The target is a putative tail protein from a viral metagenome, and the sequence used here may represent just one domain of it.

Target sequence: MNFSKYINLLYKNLGRDFNGVDCFGLLYLIFREERNIVLPDYTELKYSKEWYKHQENHIINNINDSWIRVSKPYKTYDAIIFYNFGRVSSFIANHIGMYIGDNKFIHIMENTTSRVNNLDSYWVSKLYGTIRYKEVS

The binder was a 113-residue nanobody (VHH), beginning from this sequence: QVQLVESGGGLVQPGRSLRLSCAASGYTFSDDLLAWYRQAPGKQRELVASIGPLGLTDYADSVKGRFTISRDNGKNTVYLQMNSLKPEDTAVYYCNVPLFGYWGQGTQVTVSS

Predicted starting complex, target first:
């Protein structure tokens, strides 16, 4: 599986295509392009500068209907959720990326481009949890 | 279905210790964040401690140095060791899996002379 076309995409708040993505938008784009799956859209999580104070359960509630929680070993397309990215005083799931194999994940931060990082001790220390999209069985 | 069951609460004198346990069924602790919360009468529920999959811990300022969270994934259990207990620690204590909003029933801790 080659994810090179998803690297170096521009950050765009509420972006859902190759012209720009936000952190969830990157997963949305990859699922649509590689899996033919249109994920439920969580755009309202990005409408307020203080969204993280009001949204910790909203992400989980919307995801739980379509996703299962998983532990290692991870699979390609698993969503990796991180907490307290930035300086917040409470547990807020405020960043999301996608596992792409070989202990690596792809993600994008505000004011940057999409990139791949190793799921090393730094990133694991911020791990909120990992979820997998339900397939029709 | 997922069930979290806390135990180890009780009535103790100030300065004493208690160890809380939370056992899970229908859910396996592994690569997830786990937390303890508490709620005193008439107050909002507050975060007490958290522990990540690599054992990295964080604590509310009011309990730092006195409380220790730990996890034993092999026993599917998370613990809260509470030392030097004070009357203001009196609350119902809940274990929690934040990602999925799972909560236990709670265990009462009362610190009173």

The site spans strand, loop and helix. Its strands supply the target's Arg69, Ile81, Tyr83, Tyr128 and Ile131, its loops supply Lys72, Tyr74, Phe91 and Leu127, and a helical stretch supplies Ser121, Val124 and Ser125. Numbering runs sequentially along each chain and follows no antibody scheme.

All the structures and outcomes here were computed, and none came from an assay. Each design made one substitution in the template, meaning the best sequence up to that point. The first template was the starting nanobody, which could not be placed on the target with confidence.

The first design made the substitution L99Y in CDR3, and according to the prediction it bound worse than the template. Tyrosine brought a larger, flatter side chain and a hydroxyl group, but the nanobody's position was uncertain with either residue, so there were no reliable contacts to explain the drop.

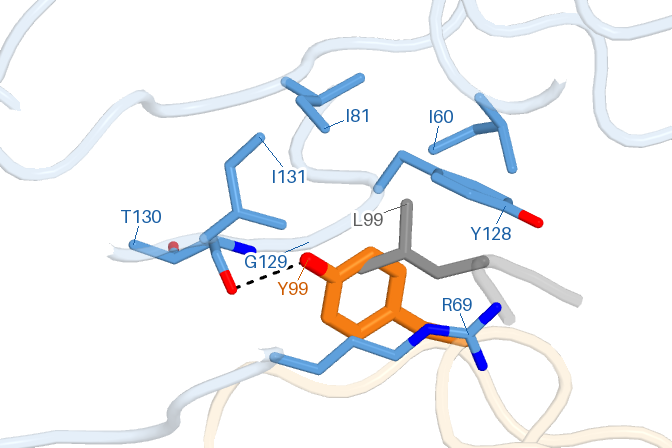
L99Y near the target's Arg69, Ile81, Tyr128 and Ile131, with the old side chain in gray, the new one in orange and target residues in blue. The close-ups each come from a single predicted structure, whose polar contacts are dashed; only those that persist from model to model count as bonds in the text.

L99M, placed in the same template, shifted predicted binding unfavorably. Methionine is hydrophobic like leucine, though unbranched and more flexible. The binding mode remained unresolved, again leaving no structural explanation, and Leu99 stayed.

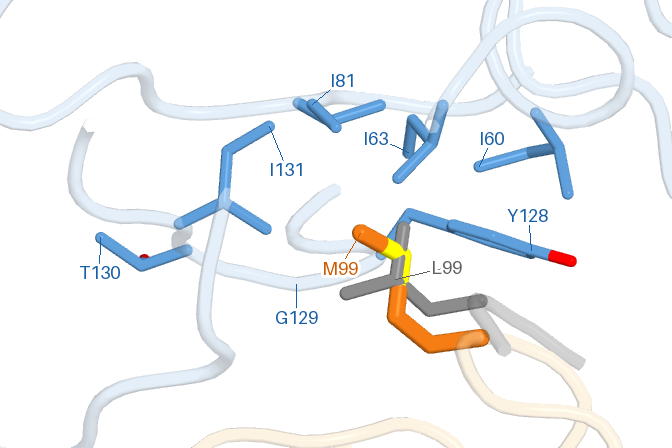
L99M with the target's Ile60, Ile63, Ile81, Tyr128 and Ile131.

With L33A in CDR1, predicted binding outperformed the template by a wide margin, and the nanobody now took up a well-defined position. The binder's Ala33 nestled against the target's Tyr83, Phe91 and Tyr128, while its backbone formed hydrogen bonds with the backbone of the target's Leu127 and Tyr128.

Backbone pairing of this kind requires the chains to come very close. Leucine had probably been too bulky to allow that among the aromatic rings, whereas alanine's methyl group could fit. This design became the template.

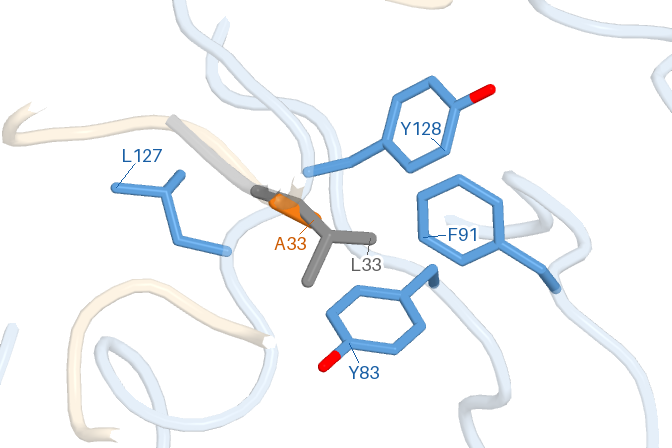
L33A with the target's Tyr83, Phe91, Leu127 and Tyr128.

What Y27T, also in CDR1, did to predicted binding was improve it. The binder's Tyr27 had both leaned against the target's Arg69 and hydrogen-bonded to it. Thr27 kept the hydrogen bond without the ring. Elsewhere, the binder's Phe29 came into contact with Arg69, and the backbone of Gly52 in CDR2 gained a hydrogen bond to the target's Tyr83.

A compact hydroxyl-bearing side chain was apparently enough for the arginine, and removing the ring may have let the loops settle more snugly. Y27T was carried forward, so the template now held Thr27 and Ala33.

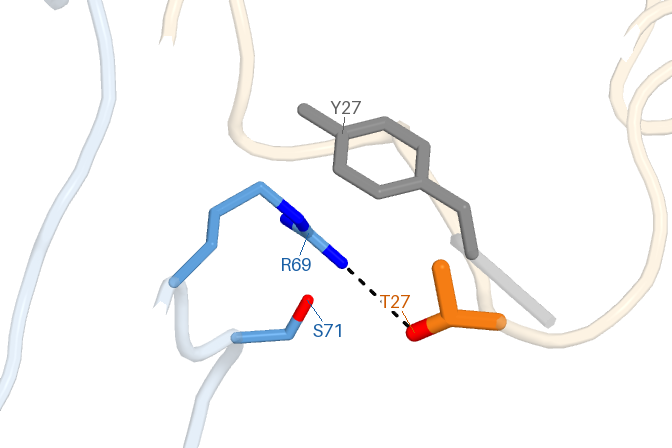
Y27T with the target's Arg69 and Ser71.

Next came A33Q, and relative to the template, predicted binding deteriorated sharply. Gln33 still touched the target's Tyr83 and Phe91 and even made a hydrogen bond to Tyr83. However, it lost both the side-chain contact and the backbone pairing that alanine had with Tyr128, and the binder's Gly52 lost its bond to Tyr83. The longer, polar side chain seems to have gained its hydrogen bond at the expense of the close fit around it.

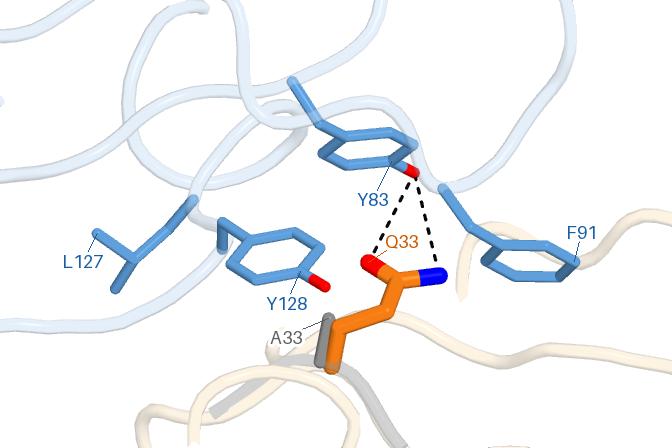
A33Q with the target's Tyr83, Phe91, Leu127 and Tyr128.

The P98D variant, altered in CDR3, was predicted to bind worse than the template. The binder's Pro98 had rested against the target's Phe91 and Tyr128, while Asp98 only grazed Asn57 and Tyr128. The contact between Ala33 and Tyr128 disappeared too, as did the Gly52 hydrogen bond. Proline rings sit well against aromatic faces, and a carboxylate, which is costly to strip of water, was likely a poor replacement.

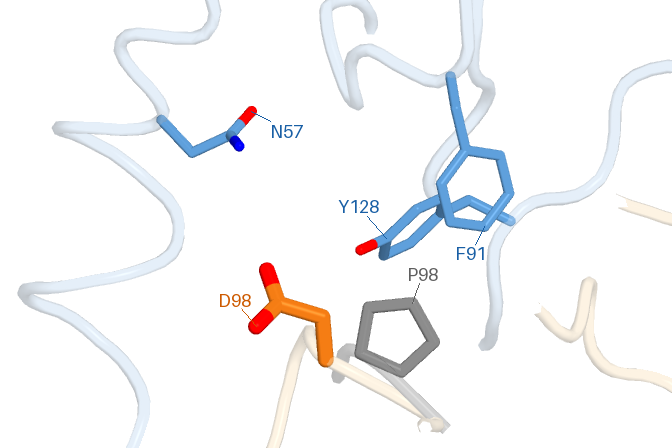
P98D with the target's Asn57, Phe91 and Tyr128.

Putting P98I into the template produced a large unfavorable shift in predicted binding. Where proline had met the target's Phe91 and Tyr128, isoleucine left the nanobody without any dependable placement. Since isoleucine is hydrophobic, polarity alone could not account for both results at this position. Proline's compact shape, or its restraint of the CDR3 backbone, was probably what mattered.

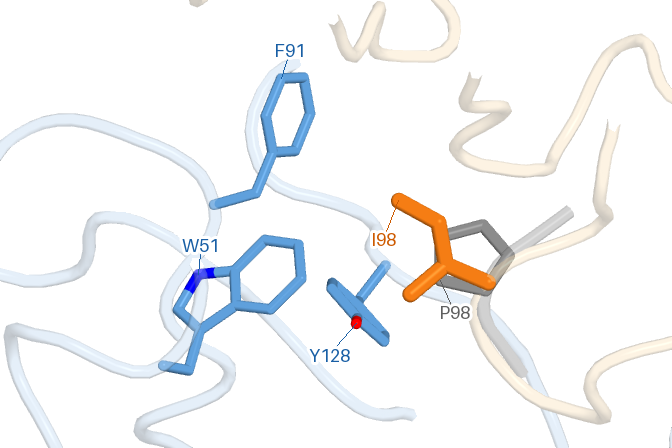
P98I with the target's Trp51, Phe91 and Tyr128.

The A33M variant underperformed the template in modelled binding. Met33 kept alanine's contacts with the target's Tyr83 and Tyr128, including the backbone bond to Tyr128, but no longer met Phe91. The binder's Ala35 and Pro98 also lost touch with Phe91, while its Asp58 picked up a contact there.

The extra bulk seems to have disturbed the fit around that ring. Keeping the backbone pairing may explain why methionine cost less than glutamine.

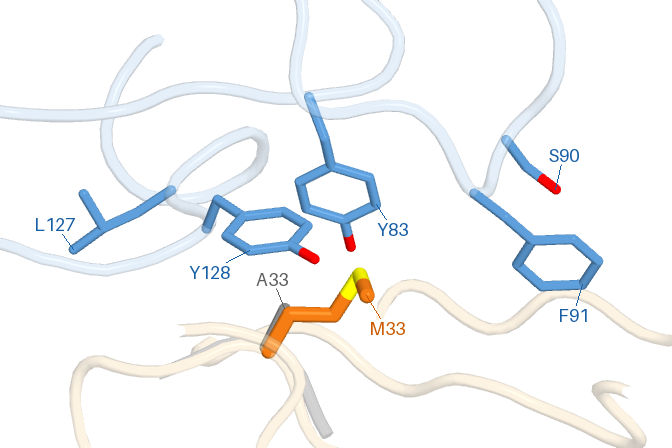
A33M with the target's Tyr83, Ser90, Phe91, Leu127 and Tyr128.

A33G did essentially nothing to predicted binding. Gly33 gave up alanine's contacts with the aromatic rings but formed backbone hydrogen bonds with the target's Leu127 and Tyr128, and the binder's Asp31 gained a contact with the target's Ser71.

Glycine and alanine thus fared alike, while leucine, glutamine and methionine all did worse. That suggests the position's main job was to leave room for the backbones to meet. The template kept Ala33.

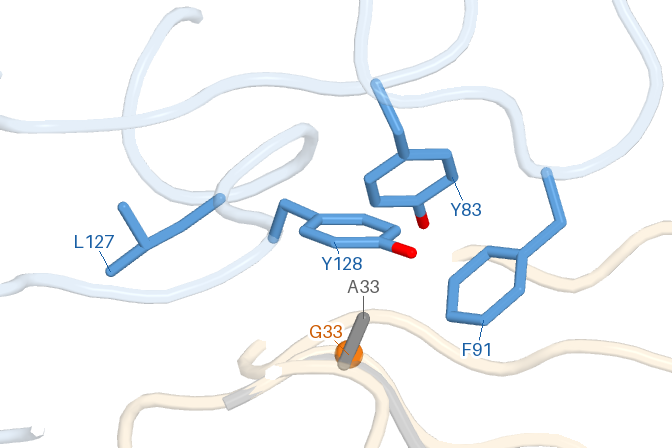
A33G with the target's Tyr83, Phe91, Leu127 and Tyr128.

For P53M in CDR2, predicted binding fell relative to the template. The binder's Pro53 had lain against the target's Leu127, whereas Met53 reached toward Lys72 and Val124. Asp31 again touched Ser71, but Phe29 came away from Arg69 and Gly52 lost its hydrogen bond to Tyr83. Proline may have been holding the loop in a shape that presented the neighboring glycine's backbone, which a flexible methionine would do less well.

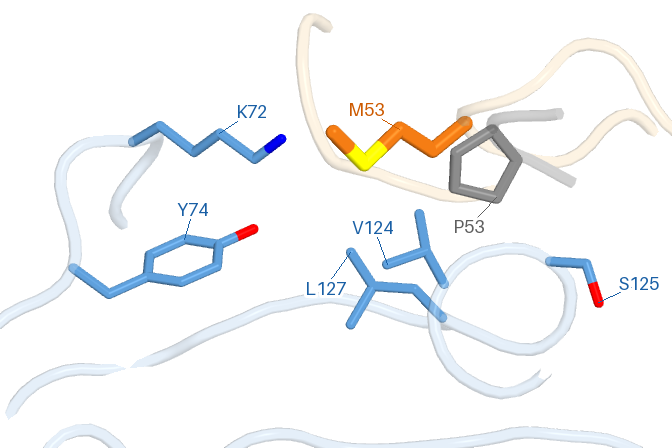
P53M with the target's Lys72, Tyr74, Val124, Ser125 and Leu127.

According to the prediction, the S50F variant, also changed in CDR2, bound far worse than the template. The binder's Ser50 had touched only the target's Phe91, and Phe50 extended that to Tyr83 and Tyr128. Meanwhile, Ala33 lost its contacts with Tyr83 and Phe91, and the Gly52 hydrogen bond broke.

An aromatic ring looks like a natural partner for an aromatic patch, but this one appears to have intruded on space the binder was already using. A residue can gain contacts of its own while the interface as a whole suffers.

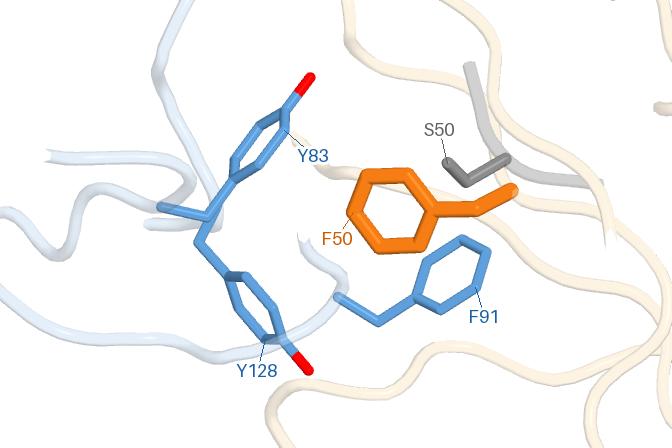
S50F with the target's Tyr83, Phe91 and Tyr128.

L54D, further along CDR2, moved predicted binding in the unfavorable direction. The binder's Leu54 had covered the target's Ser121, Val124 and Ser125 on the helix, and the shorter Asp54 reached only Val124 and Ser125. As with P53M, the Phe29 contact and the Gly52 bond were lost while Asp31 met Ser71. Aspartate made no hydrogen bond to either serine, so it probably brought a charge next to the valine with nothing to compensate.

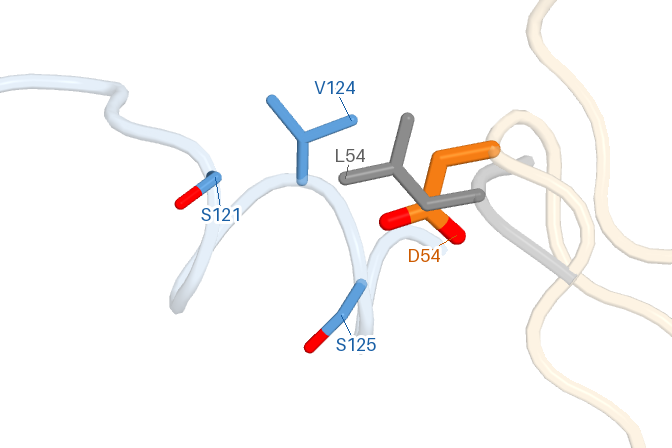
L54D with the target's Ser121, Val124 and Ser125.

With F29W in CDR1, modelled binding paralleled that of the template. The binder's Phe29 had sat against the target's Arg69, which Trp29 only brushed. Asp31 gained the Ser71 contact, and the binder's Phe100 lost contact with the target's Trp67, Ile68 and Ile131. As these losses carried no evident cost, the contacts involved were probably of minor importance. Phe29 was retained.

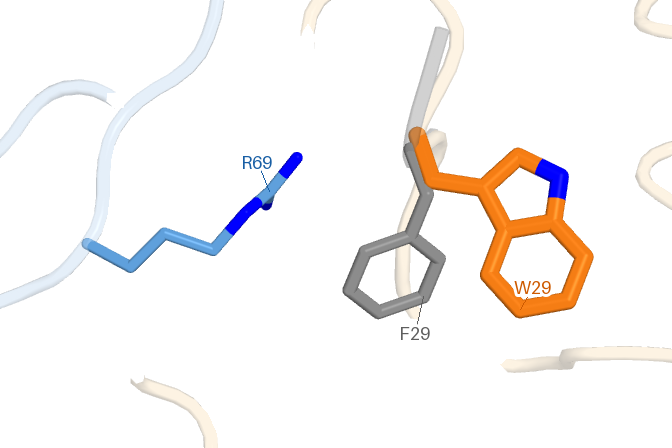
F29W with the target's Arg69.

The effect of G52A in CDR2 was to reduce predicted binding greatly. The binder's Gly52 had hydrogen-bonded through its backbone to the target's Tyr83. Ala52 lacked that bond and made only glancing contact with Tyr83 and Ser125, and the nearby Leu54 lost its contact with Ser125.

Either there was no room for even a methyl group, or the loop needed a backbone conformation that favors glycine. The contacts could not distinguish between these explanations.

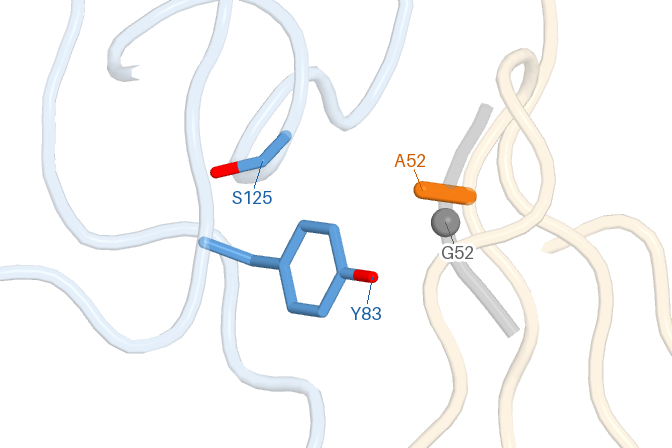
G52A with the target's Tyr83 and Ser125.

With D31Y in CDR1, predicted binding persisted essentially unchanged. The binder's Asp31 had hydrogen-bonded to the target's Tyr74 and to the backbone of Lys72. Tyr31 exchanged those bonds for contacts with Lys72, Val124 and Leu127. The polar and the largely nonpolar arrangements seem to have been worth about the same, and the template kept Asp31.

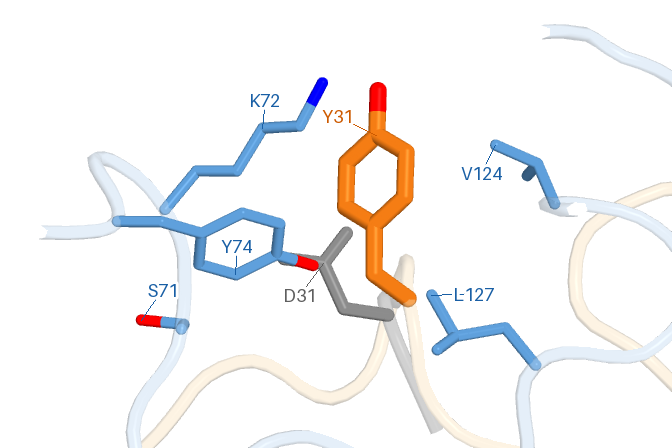
D31Y with the target's Ser71, Lys72, Tyr74, Val124 and Leu127.

The F100L variant, altered in CDR3, was predicted to bind better than the template. The binder's Phe100 had spread across the target's Ile63, Trp67, Ile68, Arg69 and Ile131, while Leu100 touched only Arg69. The binder's Val97 also came against Arg69, and Phe29 moved off it.

The smaller side chain may have let CDR3 sit more comfortably around the arginine, though the contacts alone did not explain the gain. F100L was kept.

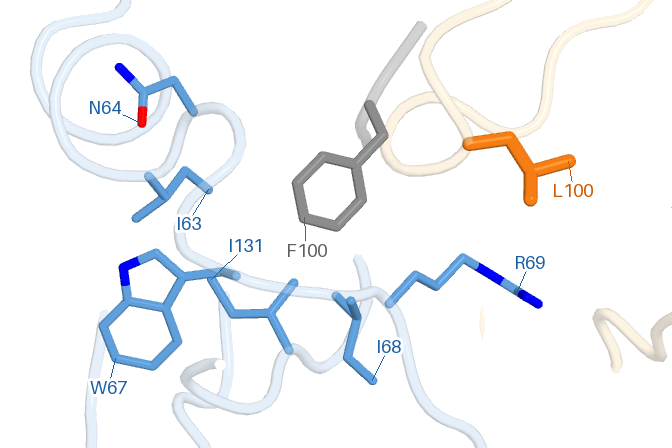
F100L with the target's Ile63, Asn64, Trp67, Ile68, Arg69 and Ile131.

The best design overall therefore combined Y27T, L33A and F100L, each of which made a side chain smaller. It was predicted to bind far better than the starting nanobody, with a confidently modelled interface.

Final sequence: QVQLVESGGGLVQPGRSLRLSCAASGTTFSDDALAWYRQAPGKQRELVASIGPLGLTDYADSVKGRFTISRDNGKNTVYLQMNSLKPEDTAVYYCNVPLLGYWGQGTQVTVSS

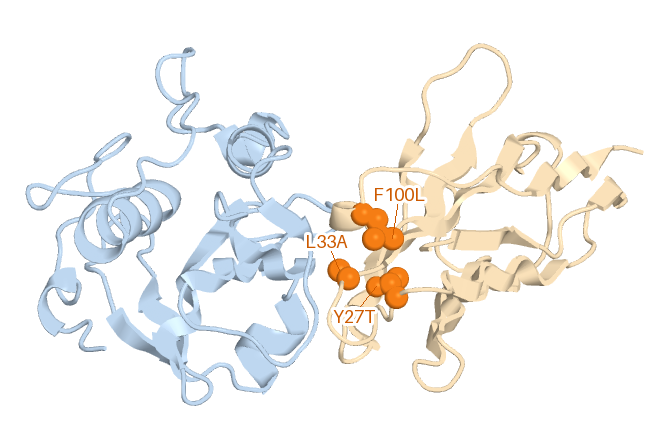
The whole final complex, with the target in pale blue, the binder in pale orange and the side chains that differ from the start as orange spheres.

For this target, the predictions favor a close fit against the aromatic patch of Tyr83, Phe91 and Tyr128. On the binder, that means alanine or glycine at 33, allowing backbone pairing with the target's Leu127 and Tyr128, together with proline at 98, a small residue such as serine at 50, and glycine at 52. The binder's Ala35 and framework Leu47 also bordered Phe91, though neither was varied. Toward the helix, the predictions favor Pro53 against the target's Leu127 and a hydrophobic Leu54 over Val124.

The other focus is the target's Arg69. In the final model it made hydrogen bonds with the binder's Thr27 and the backbone of Thr28, formed a salt bridge with Asp32, and was flanked by Val97, Leu99 and Leu100. The predictions favor threonine at 27 and leucine at 100 over the aromatic residues they replaced. Leucine also came out ahead at 99, although its alternatives were tried only before the binding mode was defined. Binder positions 29 and 31 each tolerated a larger aromatic residue without benefiting from it.

What the predictions argue against is added bulk at binder positions 33, 50 and 52, a negative charge at 54 or 98, and replacing the proline at 53 or 98. New side-chain contacts were generally not worth having when they cost the close backbone approach to this target.